# Two Helices and a Loop on an Acyl Carrier Protein

The target is an acyl carrier protein from an unclassified member of the Sorangiineae; the sequence may be one domain of it.

Target sequence: MITRDDILRLFIAAEIHVTGSELDDHAPLAQQGLDSLDMANLLFQLEQSYQFSISPTEASRLRTLQDMIDCASARTAGRAANAR

Starting binder sequence: MSIEEEMIYNEVMDFIEDPPDDPEEMEELREIKIKKLKRMLRIDILTEEQKEFIRELIRMLEEMAAQ

Computed backbone of the complex, before any changes:
């Protein structure tokens, strides 16, 4: 199960200076202090941590903290099942 | 080109093509972008091609300040 704290650890790895308690899980991260370089770094961190590639279509849906949690959870569930 | 690379490219090129008029603001934002790009070079999953792409963008930002 991928938690909010798991994703926030990626913010730390990317050295993004936001306080998790101040983040709105459902508001666009780009409106909460992250620029496009921060977002790109987070996407790299997601791919590295959960061993998958993010398509352009998926990237357009990854705007909020909750989106990232949901994406990582869905991909991890598939890998954990050893389906492929 | 990955979505991350596209995001990085657009951010850097938009800044280079339309920088802030205030020199102090321009320098501050330029330095921040360079720092963030250099930090990405430490990401383990990046290929050599991706690192070179990022290094080129860093070079372009550094050349802005060179005069």
């Amino acid at each position: 199960m991928i938690t909010r704290d798991d994703i926030l650890r990626l913010f730390i790895a990317a050295e993004i200076h936001v306080t998790g308690s101040e983040l709105d899980d459902h508001a666009p991260l780009a409106q909460q202090g992250l620029d496009s370089l921060d977002m790109a770094n987070l996407l790299f961190q997601l791919e590295q941590s959960y061993q998958f590639s993010i398509s352009p279509t998926e990237a357009s849906r990854l705007r909020t903290l909750q989106d990232m949690i949901d994406c990582a959870s869905a991909r991890t569930a598939g890998r954990a099942a050893n389906a492929r | 080109m990955s979505i991350e690379e596209e995001m990085i490219y657009n951010e850097v090129m938009d800044f280079i093509e339309d920088p802030p008029d205030d020199p102090e603001e321009m320098e501050e934002l330029r330095e921040i972008k360079i720092k963030k790009l250099k930090r990405m070079l430490r990401i383990d999953i990046l290929t050599e091609e991706q690192k070179e792409f990022i290094r080129e963008l860093i070079r372009m930002l550094e050349e802005m300040a060179a005069q």

Nothing described here was made or tested in a laboratory: the structures and the effects on binding are all computed predictions.

## Helix 1 and helix 2 across the target surface

Trial 1 applies E4T/L37N/R39K to the starting design, which serves as the first incumbent, the best design so far. The E4T/L37N/R39K variant is predicted to bind the target much worse, and the incumbent stays. In helix 1, the binder's Glu4 lies against target Ala40, Leu43 and Phe44, with its charge close to the like charge of Glu47. Thr4 hydrogen-bonds to Glu47 but loses Ala40. In helix 2, Lys39 keeps Arg39's salt bridge to target Glu15, while Asn37 almost loses the contact that binder Leu37 makes with target Leu37. A polar side chain at this apolar contact is a plausible cause, though the three changes are not separated.

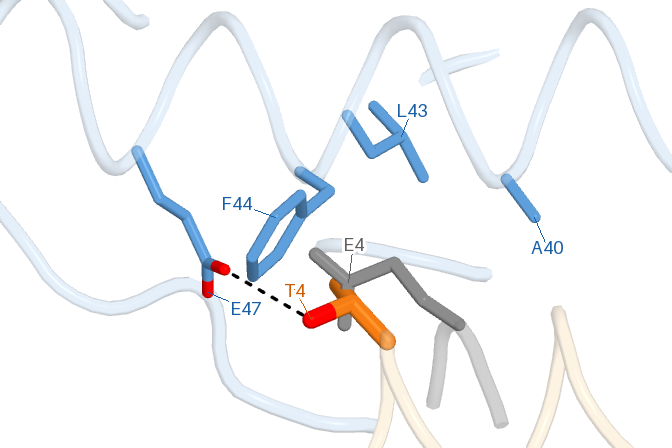
E4T in close-up, with the old side chain gray, the new one orange, and target residues Ala40, Leu43, Phe44 and Glu47 blue. Dashes in these pictures mark polar contacts in a single prediction; some don't hold up in repeat predictions, and the text doesn't count them.

Trial 2 applies E4L/M7N/L46R. If these changes are engineered into this binder, the target is predicted to find it a much looser partner; the incumbent stays. Met7, one helical turn after Glu4, rests on target Met39, Ala40 and Leu43, and Leu46 in the loop after helix 2 covers Phe44. The model settles on no reliable placement for the variant, so its new contacts cannot be read. Polar Asn7 and charged Arg46 probably suit these apolar neighbors poorly, but the share of each change is unknown.

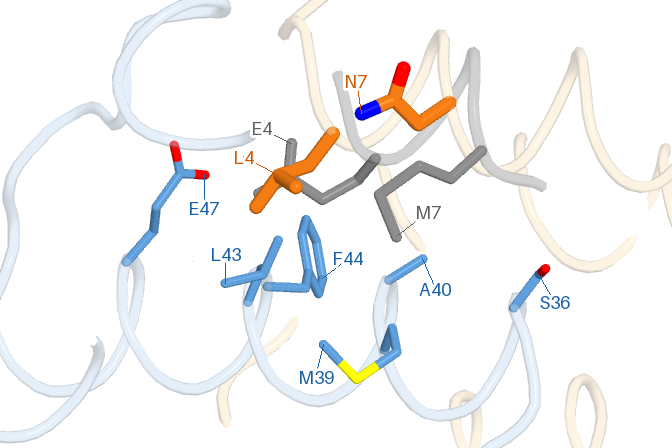
E4L and M7N in close-up, near target residues Met39, Ala40, Leu43, Phe44 and Glu47.

Trial 3 applies I3R/K36R. The interface of this variant is predicted to be far poorer than the incumbent's, which is kept. Ile3, near the start of helix 1, touches target Ala59; Lys36 in helix 2 forms salt bridges with Asp35 and Asp38 and lies against target Leu37. Again no dependable pose emerges. Arg36 retains the positive charge, so charge alone does not explain the result. A charged Arg3 beside Ala59 may contribute, but the pair is not separated.

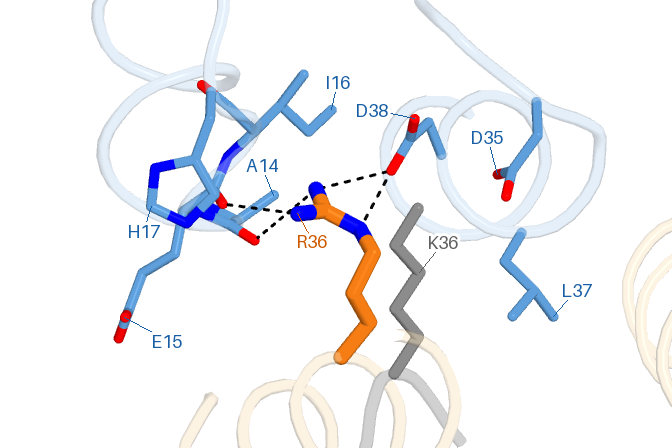
K36R in close-up, near target residues Asp35, Leu37 and Asp38.

Trial 4 applies E4Q/R39T. The E4Q/R39T variant is predicted to bind the target much worse, and the incumbent stays. The binder settles in a different pose. Gln4 now meets target Asp35 and Leu37 instead of Ala40, Leu43 and Phe44, and Thr39 meets Phe44 instead of forming Arg39's salt bridge with Glu15. The contacts show the shift but not which change causes it.

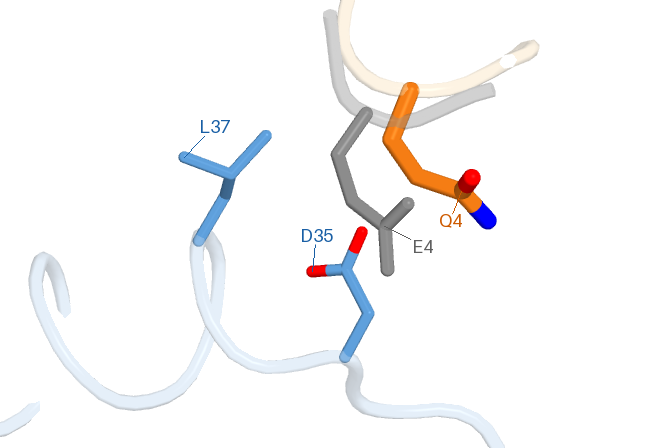
E4Q in close-up, with the old binder laid onto the new pose, near target residues Asp35 and Leu37.

Trial 5 applies I3V/E4Q/M40I. If these changes are engineered into this binder, the target is predicted to find it a tighter partner, and the variant becomes the incumbent. Val3 keeps Ala59 and adds Pro56. Gln4 keeps Glu4's contacts with Ala40, Leu43 and Phe44 and gains a hydrogen bond to Glu47. Ile40 in helix 2 keeps Met40's contacts with Asn41 and Phe44 but gives up target Leu37. Elsewhere, Arg39's side chain hydrogen-bonds to the backbone of Glu15, and Ile43 reaches Asn41. Replacing a like charge near Glu47 with a neutral, polar side chain probably helps, although three changes arrive together.

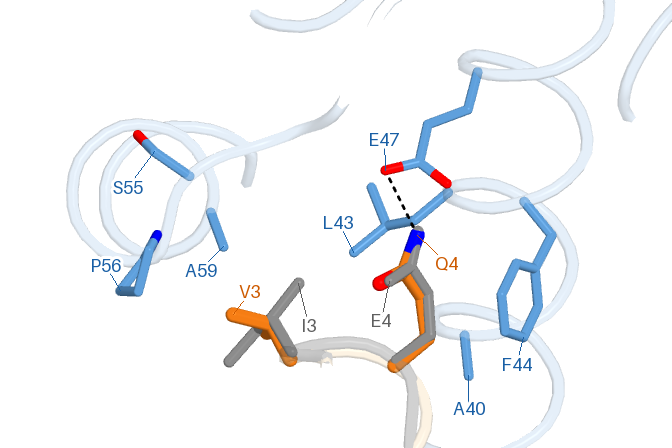
I3V and E4Q in close-up, near target residues Ala40, Leu43, Phe44, Glu47, Pro56 and Ala59.

## Asp35, Glu15 and the loop

Trial 6 applies E11H/R39A. The interface of this variant is predicted to be better than the incumbent's, and it takes the incumbent's place. In helix 1, Glu11 touches target Ser36 and Leu37 but sets its negative charge near Asp35. His11 touches all three residues. In helix 2, Ala39 still touches Glu15 but gives up Arg39's salt bridge and hydrogen bond there. Relief of the repulsion at Asp35 is the likelier source of the gain, though R39A is never tried apart from it.

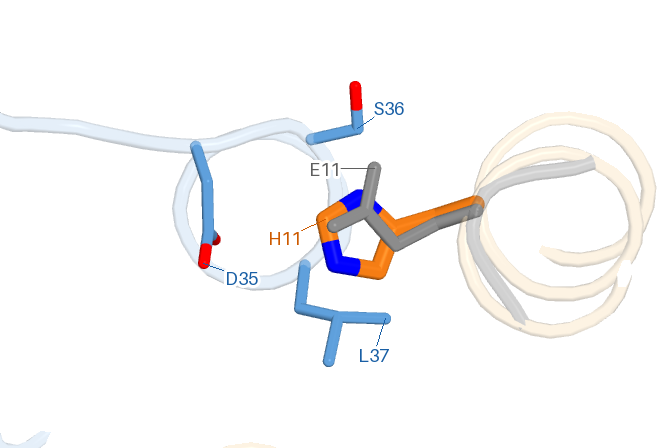
E11H in close-up, near target residues Asp35, Ser36 and Leu37.

Trial 7 applies Q4K/I43S/I45Q. The Q4K/I43S/I45Q variant is predicted to bind the target much worse, and the incumbent stays. Lys4 trades Gln4's hydrogen bond to Glu47 for a salt bridge and loses Ala40. In the loop, Ile43 leans on target Asn41 and Phe44, whereas Ser43 makes only slight contact with target Gln45. Ile45 touches Glu47 and Gln48 and hydrogen-bonds to Gln48 through its backbone; the binder's Gln45 keeps only the touch on Gln48. The new salt bridge evidently does not make up for the losses, and the thinner loop contact is a reasonable suspect.

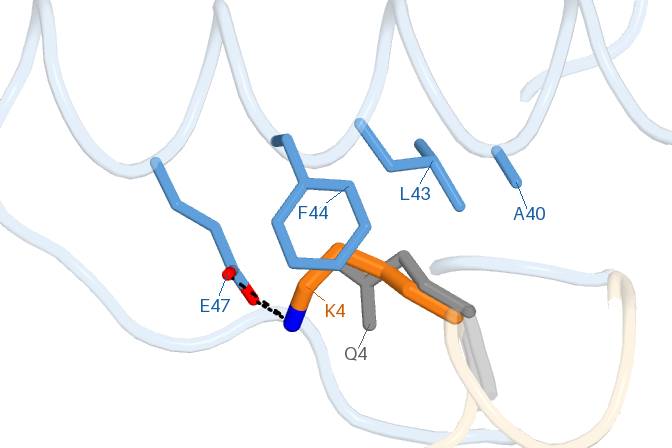
Q4K in close-up, near target residues Ala40, Leu43, Phe44 and Glu47.

Trial 8 applies H11L/K36N/L37Y. If these changes are engineered into this binder, the target is predicted to find it a much looser partner; the incumbent stays. They replace His11 beside Asp35, Ser36 and Leu37, Lys36 with its salt bridges to Asp35 and Asp38, and the binder's Leu37 against target Leu37. No trustworthy pose results. Asn36 carries no charge to answer the two aspartates, which may matter, but the other two changes could be equally costly.

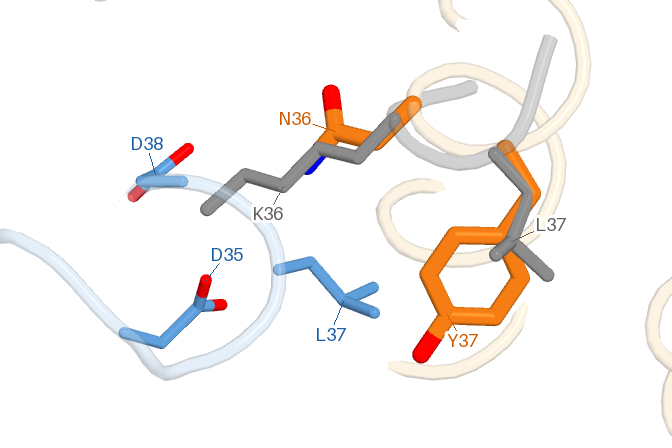
K36N and L37Y in close-up, with the variant laid onto the earlier design's pose, near target residues Asp35, Leu37 and Asp38.

Trial 9 applies H11E/I43N. The interface of this variant is predicted to be poorer than the incumbent's, which is kept. Glu11 still touches Ser36 and Leu37 but brings a like charge back to Asp35. Asn43 exchanges Ile43's contacts with Asn41 and Phe44 for hydrogen bonds to Asn41 and target Gln45. The backbone hydrogen bond from Asp44 to Gln48 disappears. The renewed repulsion at Asp35 is a likely contributor, not an isolated one.

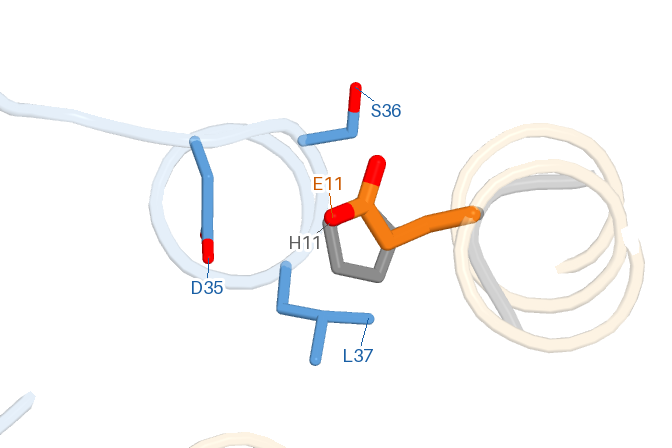
H11E in close-up, near target residues Asp35, Ser36 and Leu37.

## Helix ends and the apolar contacts

Trial 10 applies V3W/L37K/I40E. The V3W/L37K/I40E variant is predicted to bind the target much worse, and the incumbent stays. Val3 sits on Pro56 and Ala59, the binder's Leu37 on target Leu37, and Ile40 on Asn41 and Phe44. The model finds no convincing pose for the replacements. Placing charges at positions 37 and 40, where apolar side chains make the contacts, is a probable cause; the effect of the bulky Trp3 cannot be told apart.

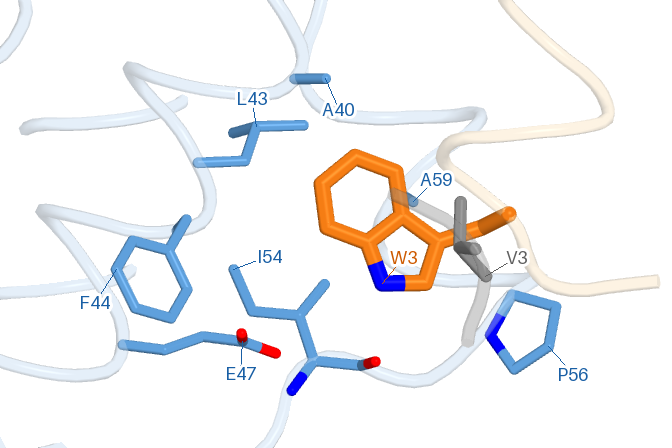
V3W in close-up, near target residues Ala40, Phe44, Pro56 and Ala59.

Trial 11 applies Q4M/A39P. If these changes are engineered into this binder, the target is predicted to find it a looser partner; the incumbent stays. Met4 keeps contact with Ala40, Leu43, Phe44 and Glu47 but loses Gln4's hydrogen bond to Glu47. Pro39 still touches Glu15. His11 exchanges its packing against Ser36 for a hydrogen bond, and Ile45's backbone hydrogen bond to Gln48 is lost. The missing polar partner for Glu47 may explain the decline, but proline in helix 2 is not ruled out.

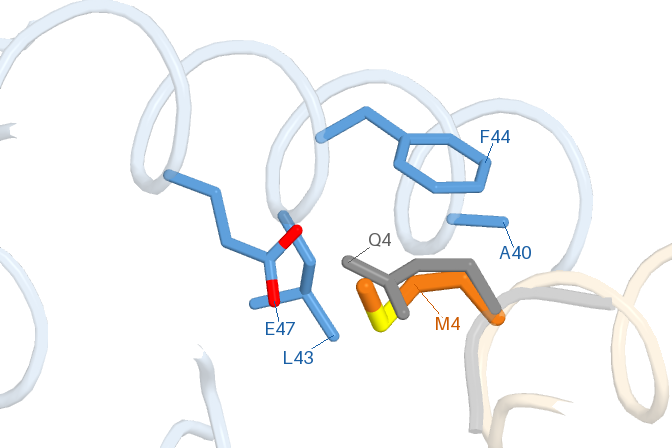
Q4M in close-up, near target residues Ala40, Leu43, Phe44 and Glu47.

Trial 12 applies R42K/I43N. The interface of this variant is predicted to be about equal to the incumbent's, which is kept. At the end of helix 2, Lys42 preserves Arg42's salt bridge with Glu15. Asn43 again gives up contact with Asn41 and Phe44 for hydrogen bonds to Asn41 and Gln45. Like charge replaces like charge at 42, and the new hydrogen bonds may offset the lost apolar contact at 43.

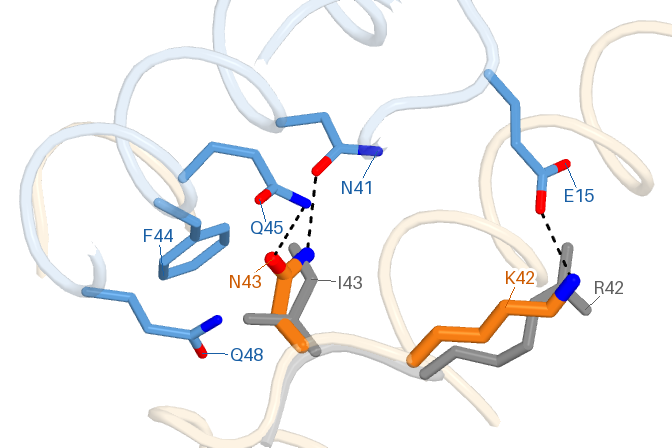
R42K and I43N in close-up, near target residues Glu15, Asn41, Phe44 and Gln45.

Trial 13 applies K33W/I43A/I45Q. The K33W/I43A/I45Q variant is predicted to bind the target much worse, and the incumbent stays. Lys33 in helix 2 touches target Leu37, while Ile43 and Ile45 hold the loop against Asn41, Phe44, Glu47 and Gln48. The replacements yield no pose worth interpreting. Less apolar surface in the loop is a plausible reason, with the effect of Trp33 unresolved.

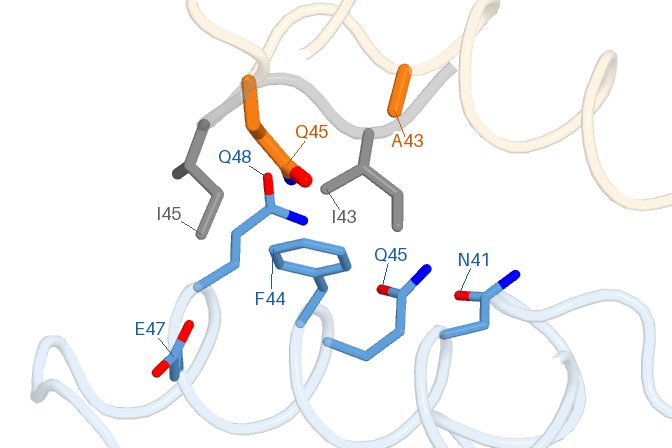
I43A and I45Q in close-up, with the variant laid onto the earlier design's pose, near target residues Asn41, Phe44, Glu47 and Gln48.

## Helix 1, helix 2 and the loop around Phe44

Trial 14 applies Q4R/I40M/D44P. If these changes are engineered into this binder, the target is predicted to find it a looser partner; the incumbent stays. Arg4 keeps the apolar contacts of Gln4, forms a salt bridge with Glu47 and hydrogen-bonds to the backbone of Ile54. Met40 regains target Leu37 but loses Phe44. Pro44 touches Gln48 without Asp44's backbone hydrogen bond. Val3 also loses Ala59, and Met7 loses Met39 and Ala40 while gaining Ser36. These scattered losses probably outweigh the new polar contacts, but no single change can be blamed.

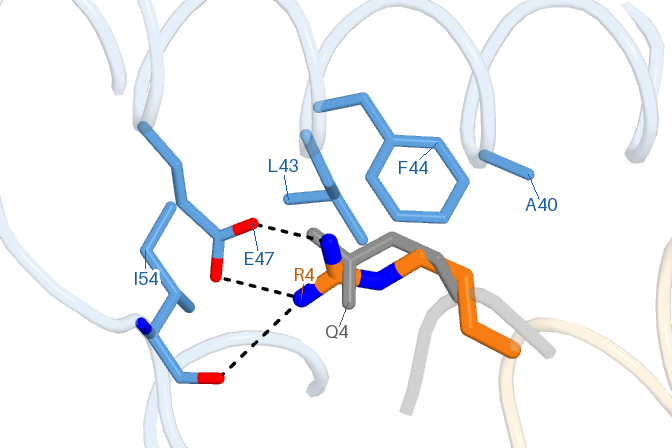
Q4R in close-up, near target residues Ala40, Leu43, Phe44, Glu47 and Ile54.

Trial 15 applies M7L/I43N. The interface of this variant is predicted to be poorer than the incumbent's, which is kept. Leu7 holds only Ala40, where Met7 also reaches Met39 and Leu43. Asn43 makes its familiar hydrogen bonds to Asn41 and Gln45, while Asp44 loses its backbone hydrogen bond to Gln48 and Ile45 loses Glu47. Since I43N costs nothing visible alongside R42K, the reduced reach of Leu7 is the likelier cause.

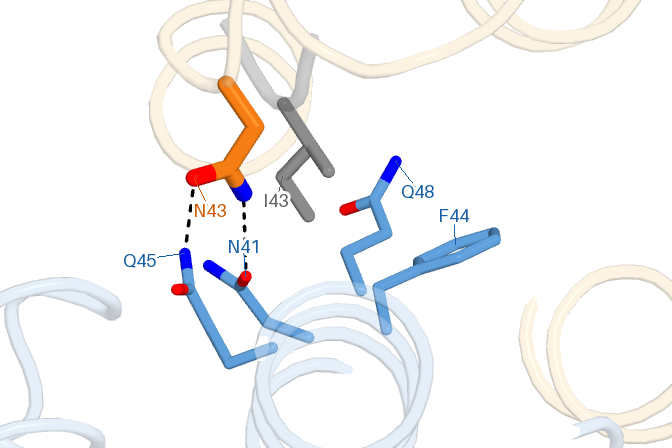
I43N in close-up, near target residues Asn41, Phe44, Gln45 and Gln48.

Trial 16 applies I40L/L46A. The I40L/L46A variant is predicted to bind the target much worse, and the incumbent stays. Leu40 retains Ile40's contacts with Asn41 and Phe44. Ala46, however, has no lasting contact with the target, where Leu46 covers Phe44. Lys36 also loses its salt bridge to Asp35. Alanine is probably too small to fill leucine's place, although I40L is not tested alone.

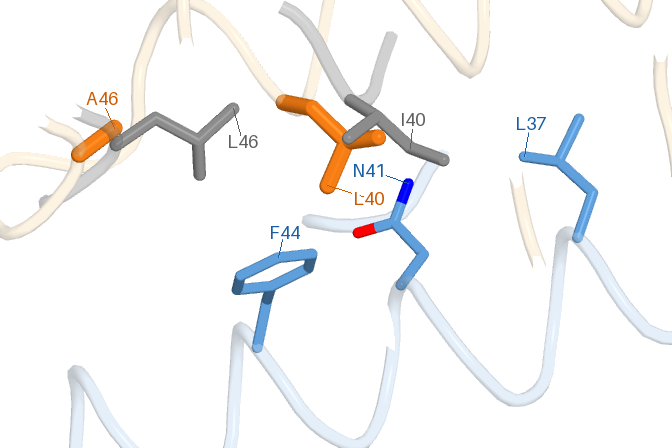
I40L and L46A in close-up, near target residues Asn41 and Phe44.

The overall best is therefore the design from trial 6, which carries I3V/E4Q/E11H/R39A/M40I relative to the start and is predicted to bind better than it.

Final binder sequence: MSVQEEMIYNHVMDFIEDPPDDPEEMEELREIKIKKLKAILRIDILTEEQKEFIRELIRMLEEMAAQ

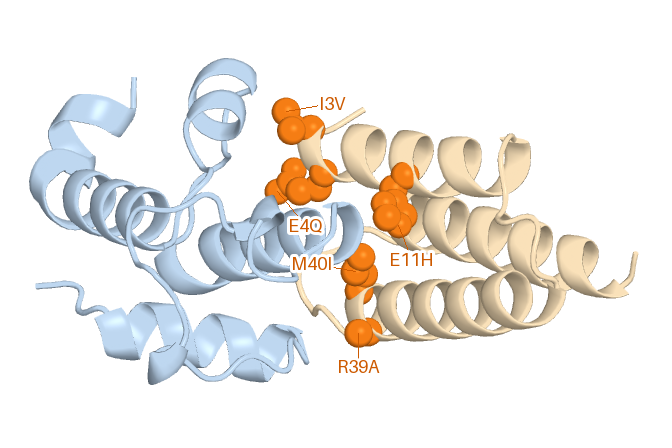
The whole final complex, with the target pale blue, the binder pale orange, and the side chains that differ from the start shown as orange spheres.

## What this target wants from a binder

The predictions favor an apolar core around target Leu37, Ala40, Leu43 and Phe44. Met7 serves it best among the side chains tried, and the binder's Leu37 and Leu46 have no successful substitute. Position 40 favors Ile; Leu keeps the same contacts, but its own effect is unresolved. Near Pro56 and Ala59, a small apolar Val3 belongs to the best design.

Around this core, charge matters. Position 4 favors Gln, which is neutral, touches the apolar patch and hydrogen-bonds to Glu47; Lys and Arg form salt bridges there, yet appear only in weaker combinations. Position 11 favors His over Glu beside Asp35. Lys36 suits Asp35 and Asp38, and a positive residue at 42 suits Glu15, with Arg and Lys apparently interchangeable. At position 39, Ala is acceptable despite losing a salt bridge.

In the loop, Ile45 is worth keeping, since both combinations containing Gln there fare much worse. Position 43 accepts Ile or, in one pairing, Asn. The main things to avoid are negative charge near Asp35 or Glu47, polar or charged replacements in the apolar core, and side chains too short to reach Phe44. Because most changes were made in groups, these remain leanings rather than rules.